User: The target is a DUF4907 domain-containing protein from Fusobacterium: MKKILGILTLGAILLGCNNQKVKEYQGVYTYGHEVRIFQDTKSNQGYWLYSDDDTLESLNRKLREEIETKGAVYPEVKLIIKGIDEGKATNGLAEPNDRKMKVIEYRIIDK

The starting design is a 73-residue minibinder: MSEEERLAEARRILEEAQRRFGIAEEVIGKPDSKNGAWMALIRLPKFGAEHGLLDDPDFQEIVRRLRELLRAQ

Folding the sequences together gives this model.
């Protein structure tokens, strides 16, 4: 007789589902030293952005190149994002923003 | 230091920057929230770049004070 651990595992999965809706967002992404901040244009809500794969890192590399080769200071880019609002952020680097968002995909739009 | 005290100090630092370097409030915004204060920390160096202030020691010190304040717990 055992399986109590299995029940706890199911509970963790259910908690994760509460914030797993992928939605579309439009706003301005700012990248730089200790900054990965997306400001939603409609709500003015700020989010710390990340991705599970290389999706956001490809954008970050482009913006880092602007810093390094053109002397850009906190370069900004307008985005449409399909992402998941994961609620309150509690770690040190995400503390600047009250919320964290996982990026599934993005599209750059004109500045 | 509480978040309220931290935001008040951030406001004082930004007011000092505005007076010293002639920065309009709409350029850097109001630090009425943690996010607002971090956005001001972003906008201040951008203003500095546009106006040739990035190498000014007094400007550098203001940016440093604001960054340290916001990173402190």
């Amino acid at each position: 007789m055992k399986k109590i651990l299995g029940i706890l595992t199911l509970g963790a999965i259910l908690l994760g589902c509460n914030n797993q809706k992928v939605k579309e967002y439009q706003g301005v992404y700012t990248y730089g030293h200790e900054v990965r901040i997306f400001q939603d244009t409609k709500s003015n809500q700020g989010y710390w952005l990340y991705s599970d794969d290389d999706t956001l890192e490809s954008l970050n590399r482009k913006l880092r190149e602007e810093i390094e080769t053109k002397g850009a200071v906190y370069p900004e880019v307008k985005l449409i994002i399909k992402g998941i609002d994961e609620g309150k952020a509690t770690n040190g680097l995400a503390e600047p923003n009250d919320r964290k968002m996982k990026v599934i995909e993005y599209r750059i739009i004109d500045k | 230091m509480s978040e309220e005290e931290r935001l008040a100090e951030a406001r004082r630092i930004l007011e000092e920057a505005q007076r010293r370097f002639g920065i309009a409030e709409e350029v850097i915004g109001k630090p009425d929230s943690k996010n607002g204060a971090w956005m001001a920390l972003i906008r201040l160096p951008k203003f500095g770049a546009e106006h040739g202030l990035l190498d000014d020691p007094d400007f550098q010190e203001i940016v440093r004070r604001l960054r340290e304040l916001l990173r402190a717990q």

How does it sit?

Advisor: Mostly through helix 2. Binder I42 rests against target T30, V35 and Y74, while binder P45, K46 and A49 cover the target's V73–Y74 loop. Binder K34 and W38 lie on target P96, and binder N35 hydrogen-bonds to target Q39. From helix 3, R71 forms a salt bridge with target E34. All structures and outcomes here are computed, with no experimental confirmation.

User: Does K34H+L54R bring about stronger predicted binding than the starting design?

Advisor: No, predicted binding weakens sharply. Binder K34 hydrogen-bonds to the backbone of target E95, while loop residue L54 only grazes target V73. The variant has no reliable pose, so the cause is unclear.

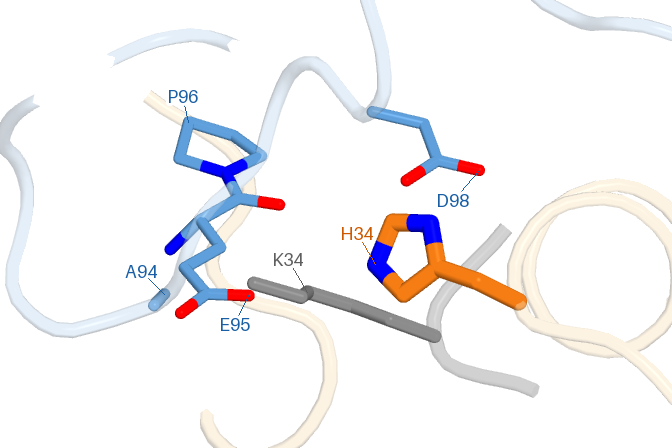
K34H near target E95 and P96, with the old side chain gray, the new one orange and target residues blue. Throughout, dashed lines are the polar contacts of just the one model drawn; only those that persist from model to model count as bonds in the text.

User: Identify the impact of M39L+P45E.

Advisor: Predicted binding strength decreases. Binder M39 only brushes target I37 and Q39, but P45 lies against target Y74. With the new pose uncertain, contacts offer no explanation.

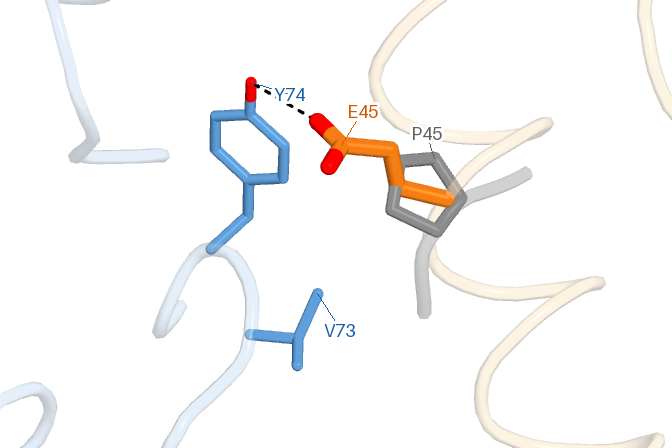
P45E beside target V73 and Y74.

User: Explain what I42V+K46S+R67F does.

Advisor: It greatly impairs predicted binding, leaving no dependable pose. Serine is probably too short for binder K46's hydrogen bonds to the backbone of target V73 and Y74, but the other edits may contribute.

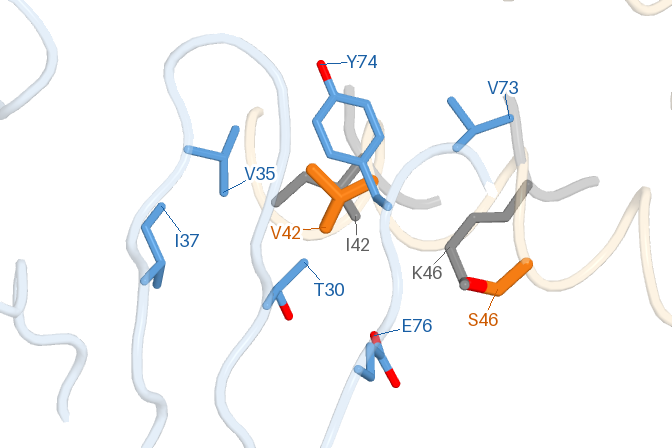
I42V and K46S near target T30, V35, V73 and Y74.

User: True or false: P45R+R71E strengthens binding.

Advisor: False; predicted binding gets much weaker. The pose is unresolved, but replacing binder R71 with an acid could turn its salt bridge with target E34 into repulsion.

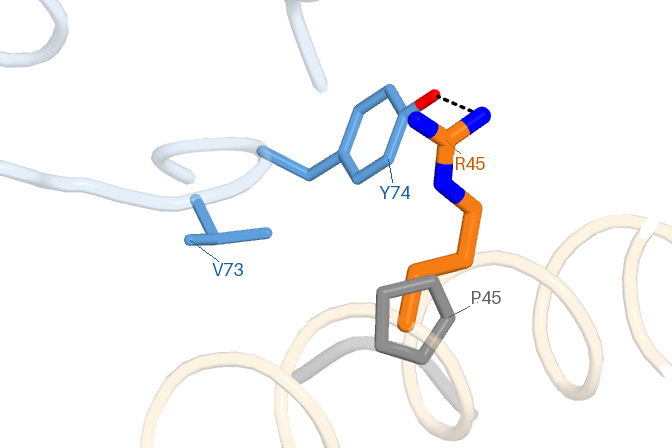
P45R next to target V73 and Y74.

User: Should I prioritize K46F+R67S+R71N?

Advisor: No, deprioritize it; predicted binding falls steeply, and no convincing pose emerges. Three positive charges go at once, and phenylalanine cannot make binder K46's hydrogen bonds to the target backbone.

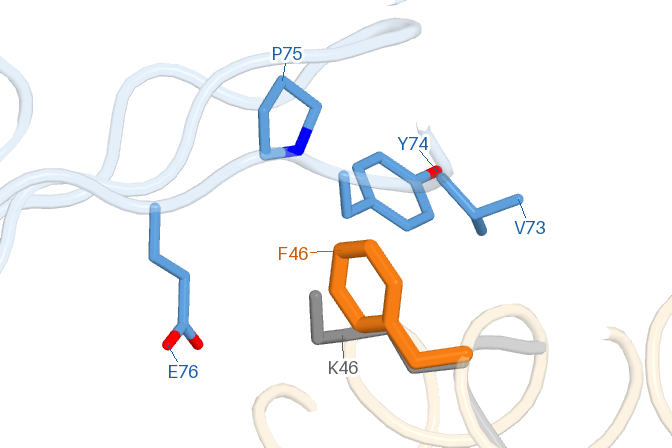
K46F by target V73 and Y74, with the variant laid onto the earlier pose.

User: Would N35M+P45E disrupt binding?

Advisor: No, it enhances predicted binding. Binder 35 trades its hydrogen bond to target Q39 for packing against target I37, G46, Y47, W48 and D98, a patch that seems to suit a longer, nonpolar side chain. Binder E45 adds a hydrogen bond to target Y74. Binder W38 moves from target P96 to W48, and binder K34 loses its hold on target E95 and P96. This becomes the parent sequence.

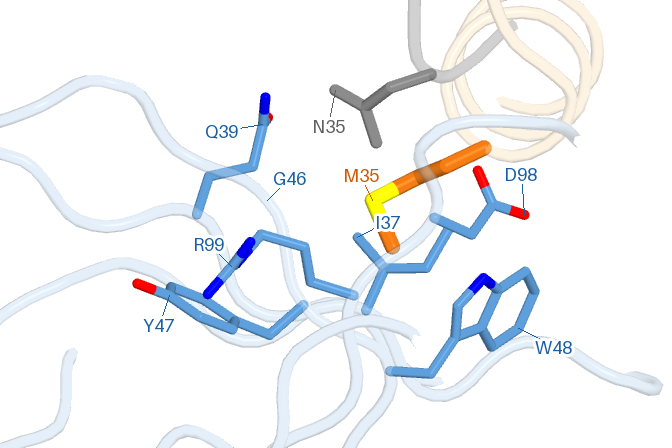
N35M among target I37, Y47, W48 and D98.

User: Does M39L+I42V+R71S bring about stronger binding than the parent sequence?

Advisor: Yes, stronger binding is predicted. Binder L39 still meets target I37, and the smaller V42 keeps target T30, V35 and Y74. Binder S71 replaces the salt bridge to target E34 with a hydrogen bond. These similar contacts do not reveal which edit helps. All three are carried forward.

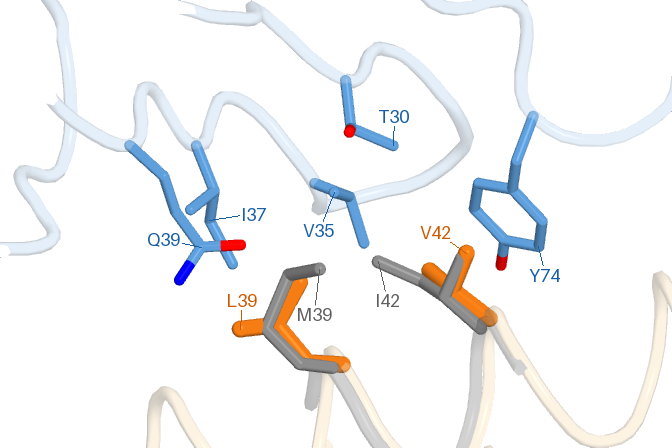
I42V and M39L against target T30, V35, I37 and Y74.

User: Identify the impact of L54E+R67W.

Advisor: Predicted binding strength decreases greatly. Binder 54 still skims target V73, and binder W67 touches target H33 as arginine does. The hydrogen bond from binder S71 to target E34 disappears, perhaps because the bulky ring disturbs that corner.

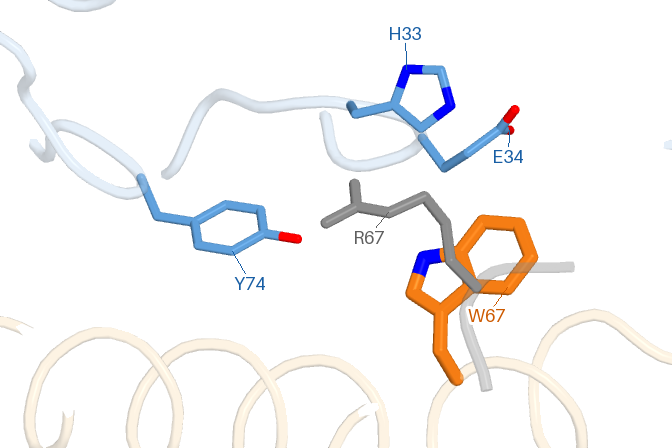
R67W near target H33, E34 and Y74.

User: Explain what V42I+R64K+S71A does.

Advisor: It impairs predicted binding. Binder I42 keeps valine's partners, and binder 64 has no steady contact either way. Alanine lacks the hydroxyl that links binder S71 to target E34, a plausible cost, and binder K46 also stops packing against target Y74.

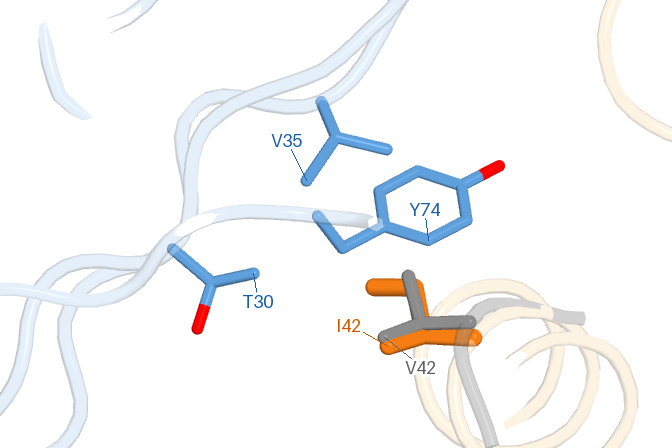
V42I against target T30, V35 and Y74.

User: True or false: L39M+E45R strengthens binding.

Advisor: False; predicted binding is essentially unchanged. Binder M39 reaches target T30 as well as I37. Binder R45 gives up the hydrogen bond to target Y74 but lies along V73 and Y74, so an acid seems dispensable here. The parent sequence stays.

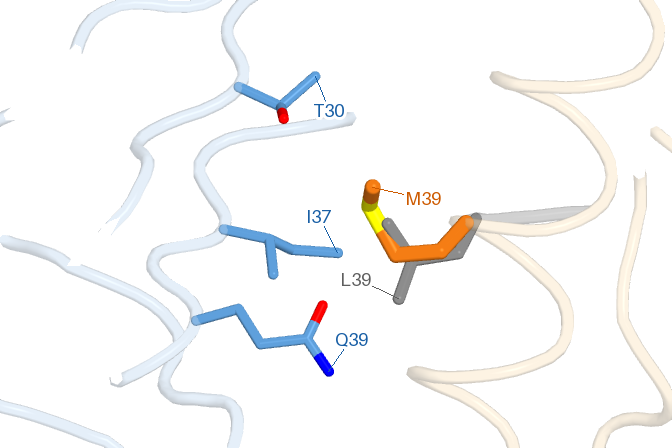
L39M beside target T30 and I37.

User: Should I prioritize K34R+M35L+L54Y?

Advisor: No particular reason; predicted binding is about the same. Binder L35 keeps methionine's contacts, including a backbone hydrogen bond to target D98, suggesting either nonpolar side chain fits. Binder 34 still only grazes target D98, while binder 54 and A49 lose touch with target V73.

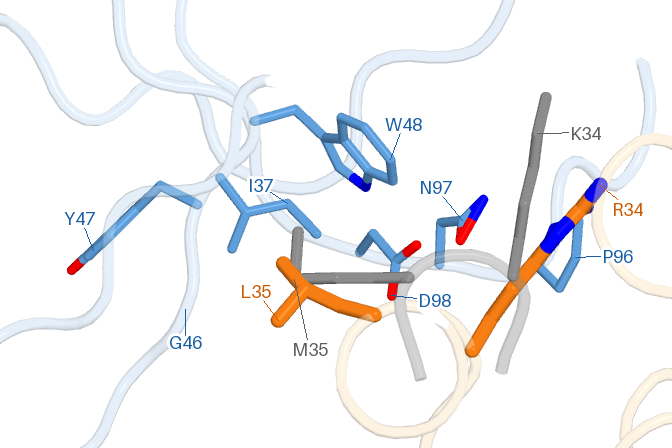
M35L and K34R near target I37, W48 and D98.

User: Would K34H+E50K disrupt binding?

Advisor: No, it enhances predicted binding. Binder H34 settles against target E95, whereas lysine only skims D98. Binder 50 has no steady contact before or after, though its new positive charge might suit nearby acidic target residues. Their shares cannot be separated, and both join the parent sequence.

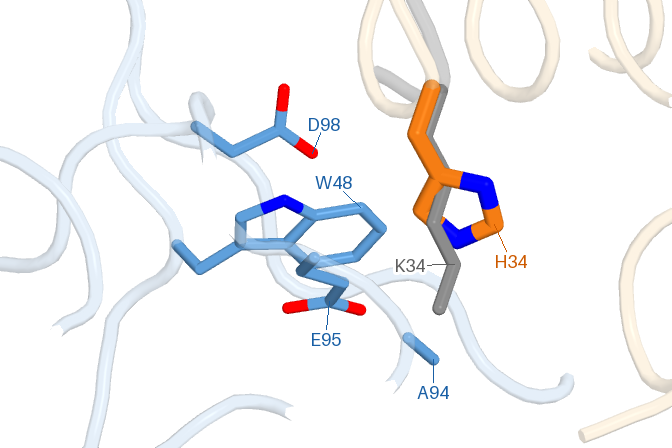
K34H near target E95 and D98.

User: Does M35Q+R67L bring about stronger binding than the parent sequence?

Advisor: No, predicted binding weakens drastically, with no trustworthy pose. Glutamine brings a polar amide to the patch around target I37 and W48. Leucine cannot make the hydrogen bond that binder R67 now gives target Y74. Either could matter.

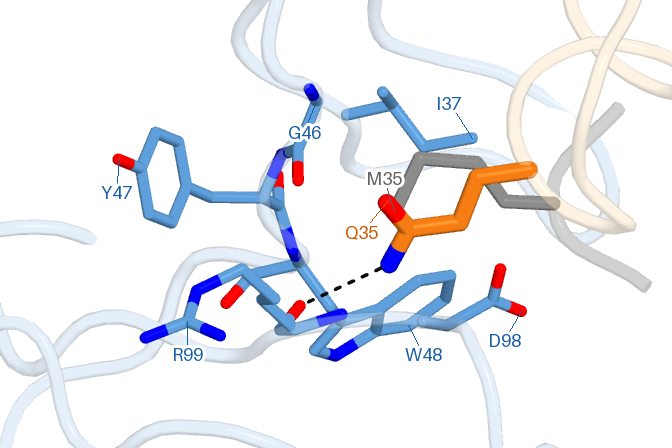
M35Q among target I37, Y47 and W48.

User: Identify the impact of L39A+E45V.

Advisor: Predicted binding strength decreases sharply. Binder A39 no longer reaches target I37, and binder V45 touches target Y74 without a hydrogen bond. Binder M35 also loses its packing against target D98, and V42 against target T30, suggesting a looser helix 2.

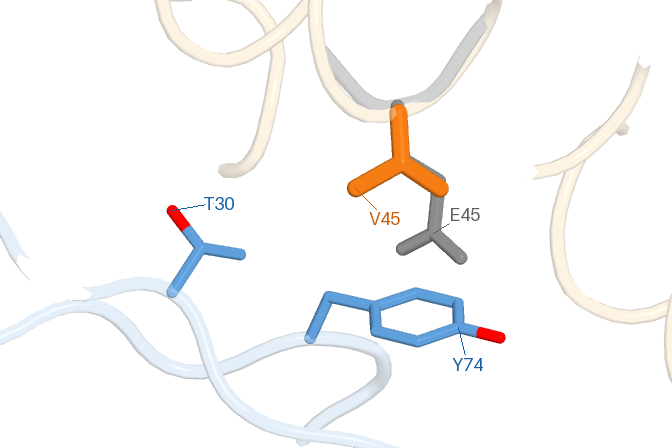
E45V by target T30 and Y74, with the old binder laid onto the new pose.

User: Explain what E45K+L54F does.

Advisor: It impairs predicted binding. Binder K45 keeps the hydrogen bond to target Y74, but F54 loses touch with target V73. So does binder A49, while K46 trades its hydrogen bond to that residue for packing. Binder V42 leaves target T30. New contacts from binder H34 to target D98 apparently do not compensate.

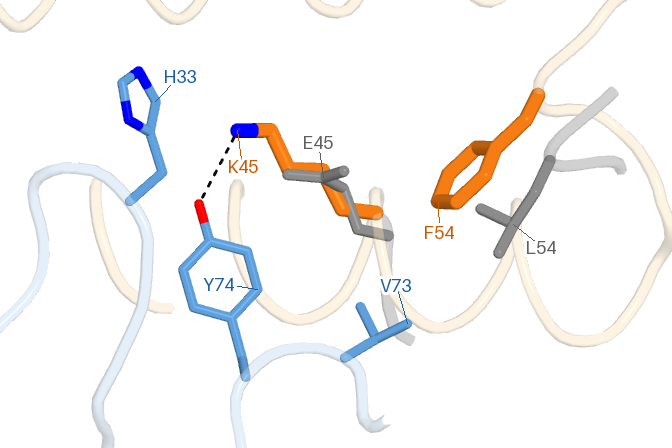
E45K and L54F near target V73 and Y74.

User: True or false: V42L+R67K strengthens binding.

Advisor: False; predicted binding gets far weaker, and the pose is uncertain. Leucine may fit poorly among target T30, V35 and Y74, or lysine may fail to reproduce binder R67's contacts with target H33 and Y74 despite keeping the charge.

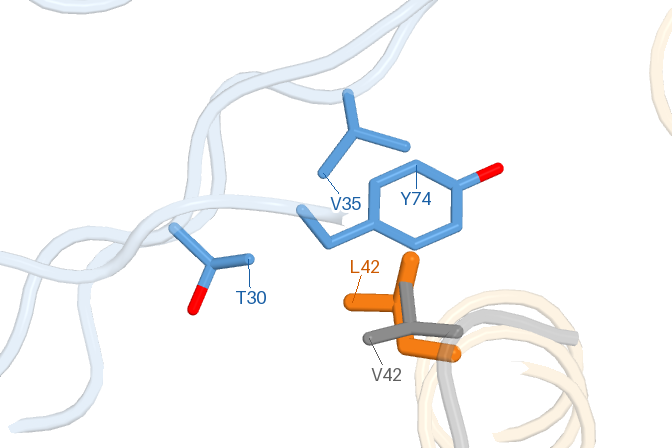
V42L among target T30, V35 and Y74.

User: Should I prioritize S33Y+V42L+R67Q?

Advisor: No, deprioritize it; predicted binding falls a long way. Binder Y33 gains target N97, H34 gains target D98, and L42 keeps valine's partners. However, binder Q67 loses target H33 and the hydrogen bond to Y74, and binder K46 stops packing against that tyrosine. This points toward arginine's loss, without isolating it.

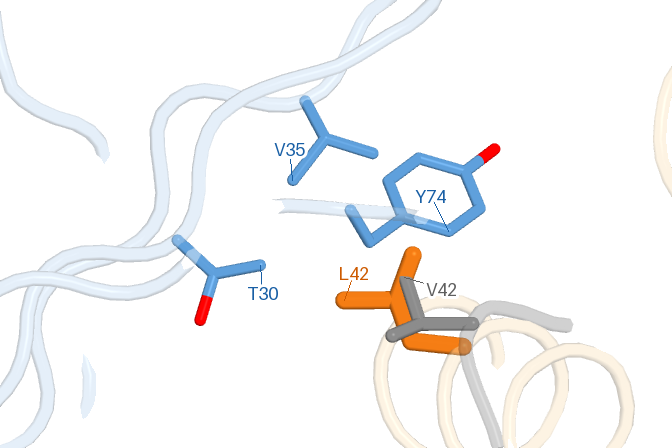
V42L against target T30, V35 and Y74.

User: Which design is best overall, and what does this target want?

Advisor: The parent sequence from the K34H+E50K step, predicted to bind far better than the start, carries K34H+N35M+M39L+I42V+P45E+E50K+R71S: MSEEERLAEARRILEEAQRRFGIAEEVIGKPDSHMGAWLALVRLEKFGAKHGLLDDPDFQEIVRRLRELLSAQ

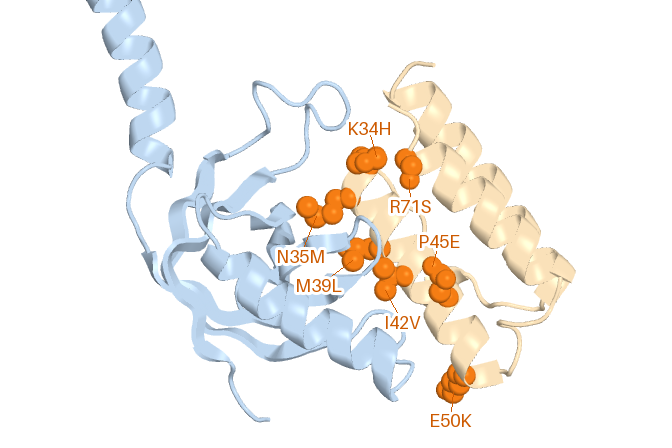
The final complex, with the target pale blue, the binder pale orange and changed side chains as orange spheres.

Every step combines edits, so single-position preferences are inferences. The predictions favor a nonpolar face on binder helix 2: methionine or leucine at 35 and tryptophan at 38 against target W48, leucine or methionine at 39 against target I37, and valine at 42 against target T30, V35 and Y74.

Around target V73 and Y74, they favor binder K46 for backbone hydrogen bonds, A49 for packing, and a long side chain at 45, either glutamate or arginine. At the edges, they favor binder H34 against target E95, S71 hydrogen-bonding to target E34, and R67 reaching target H33 and Y74.

Above all, they argue against replacing binder R67 or K46, since every variant doing so is predicted to bind far worse. They also disfavor variants with glutamine at binder 35, alanine at 39, leucine at 42, valine at 45, or glutamate or alanine at 71.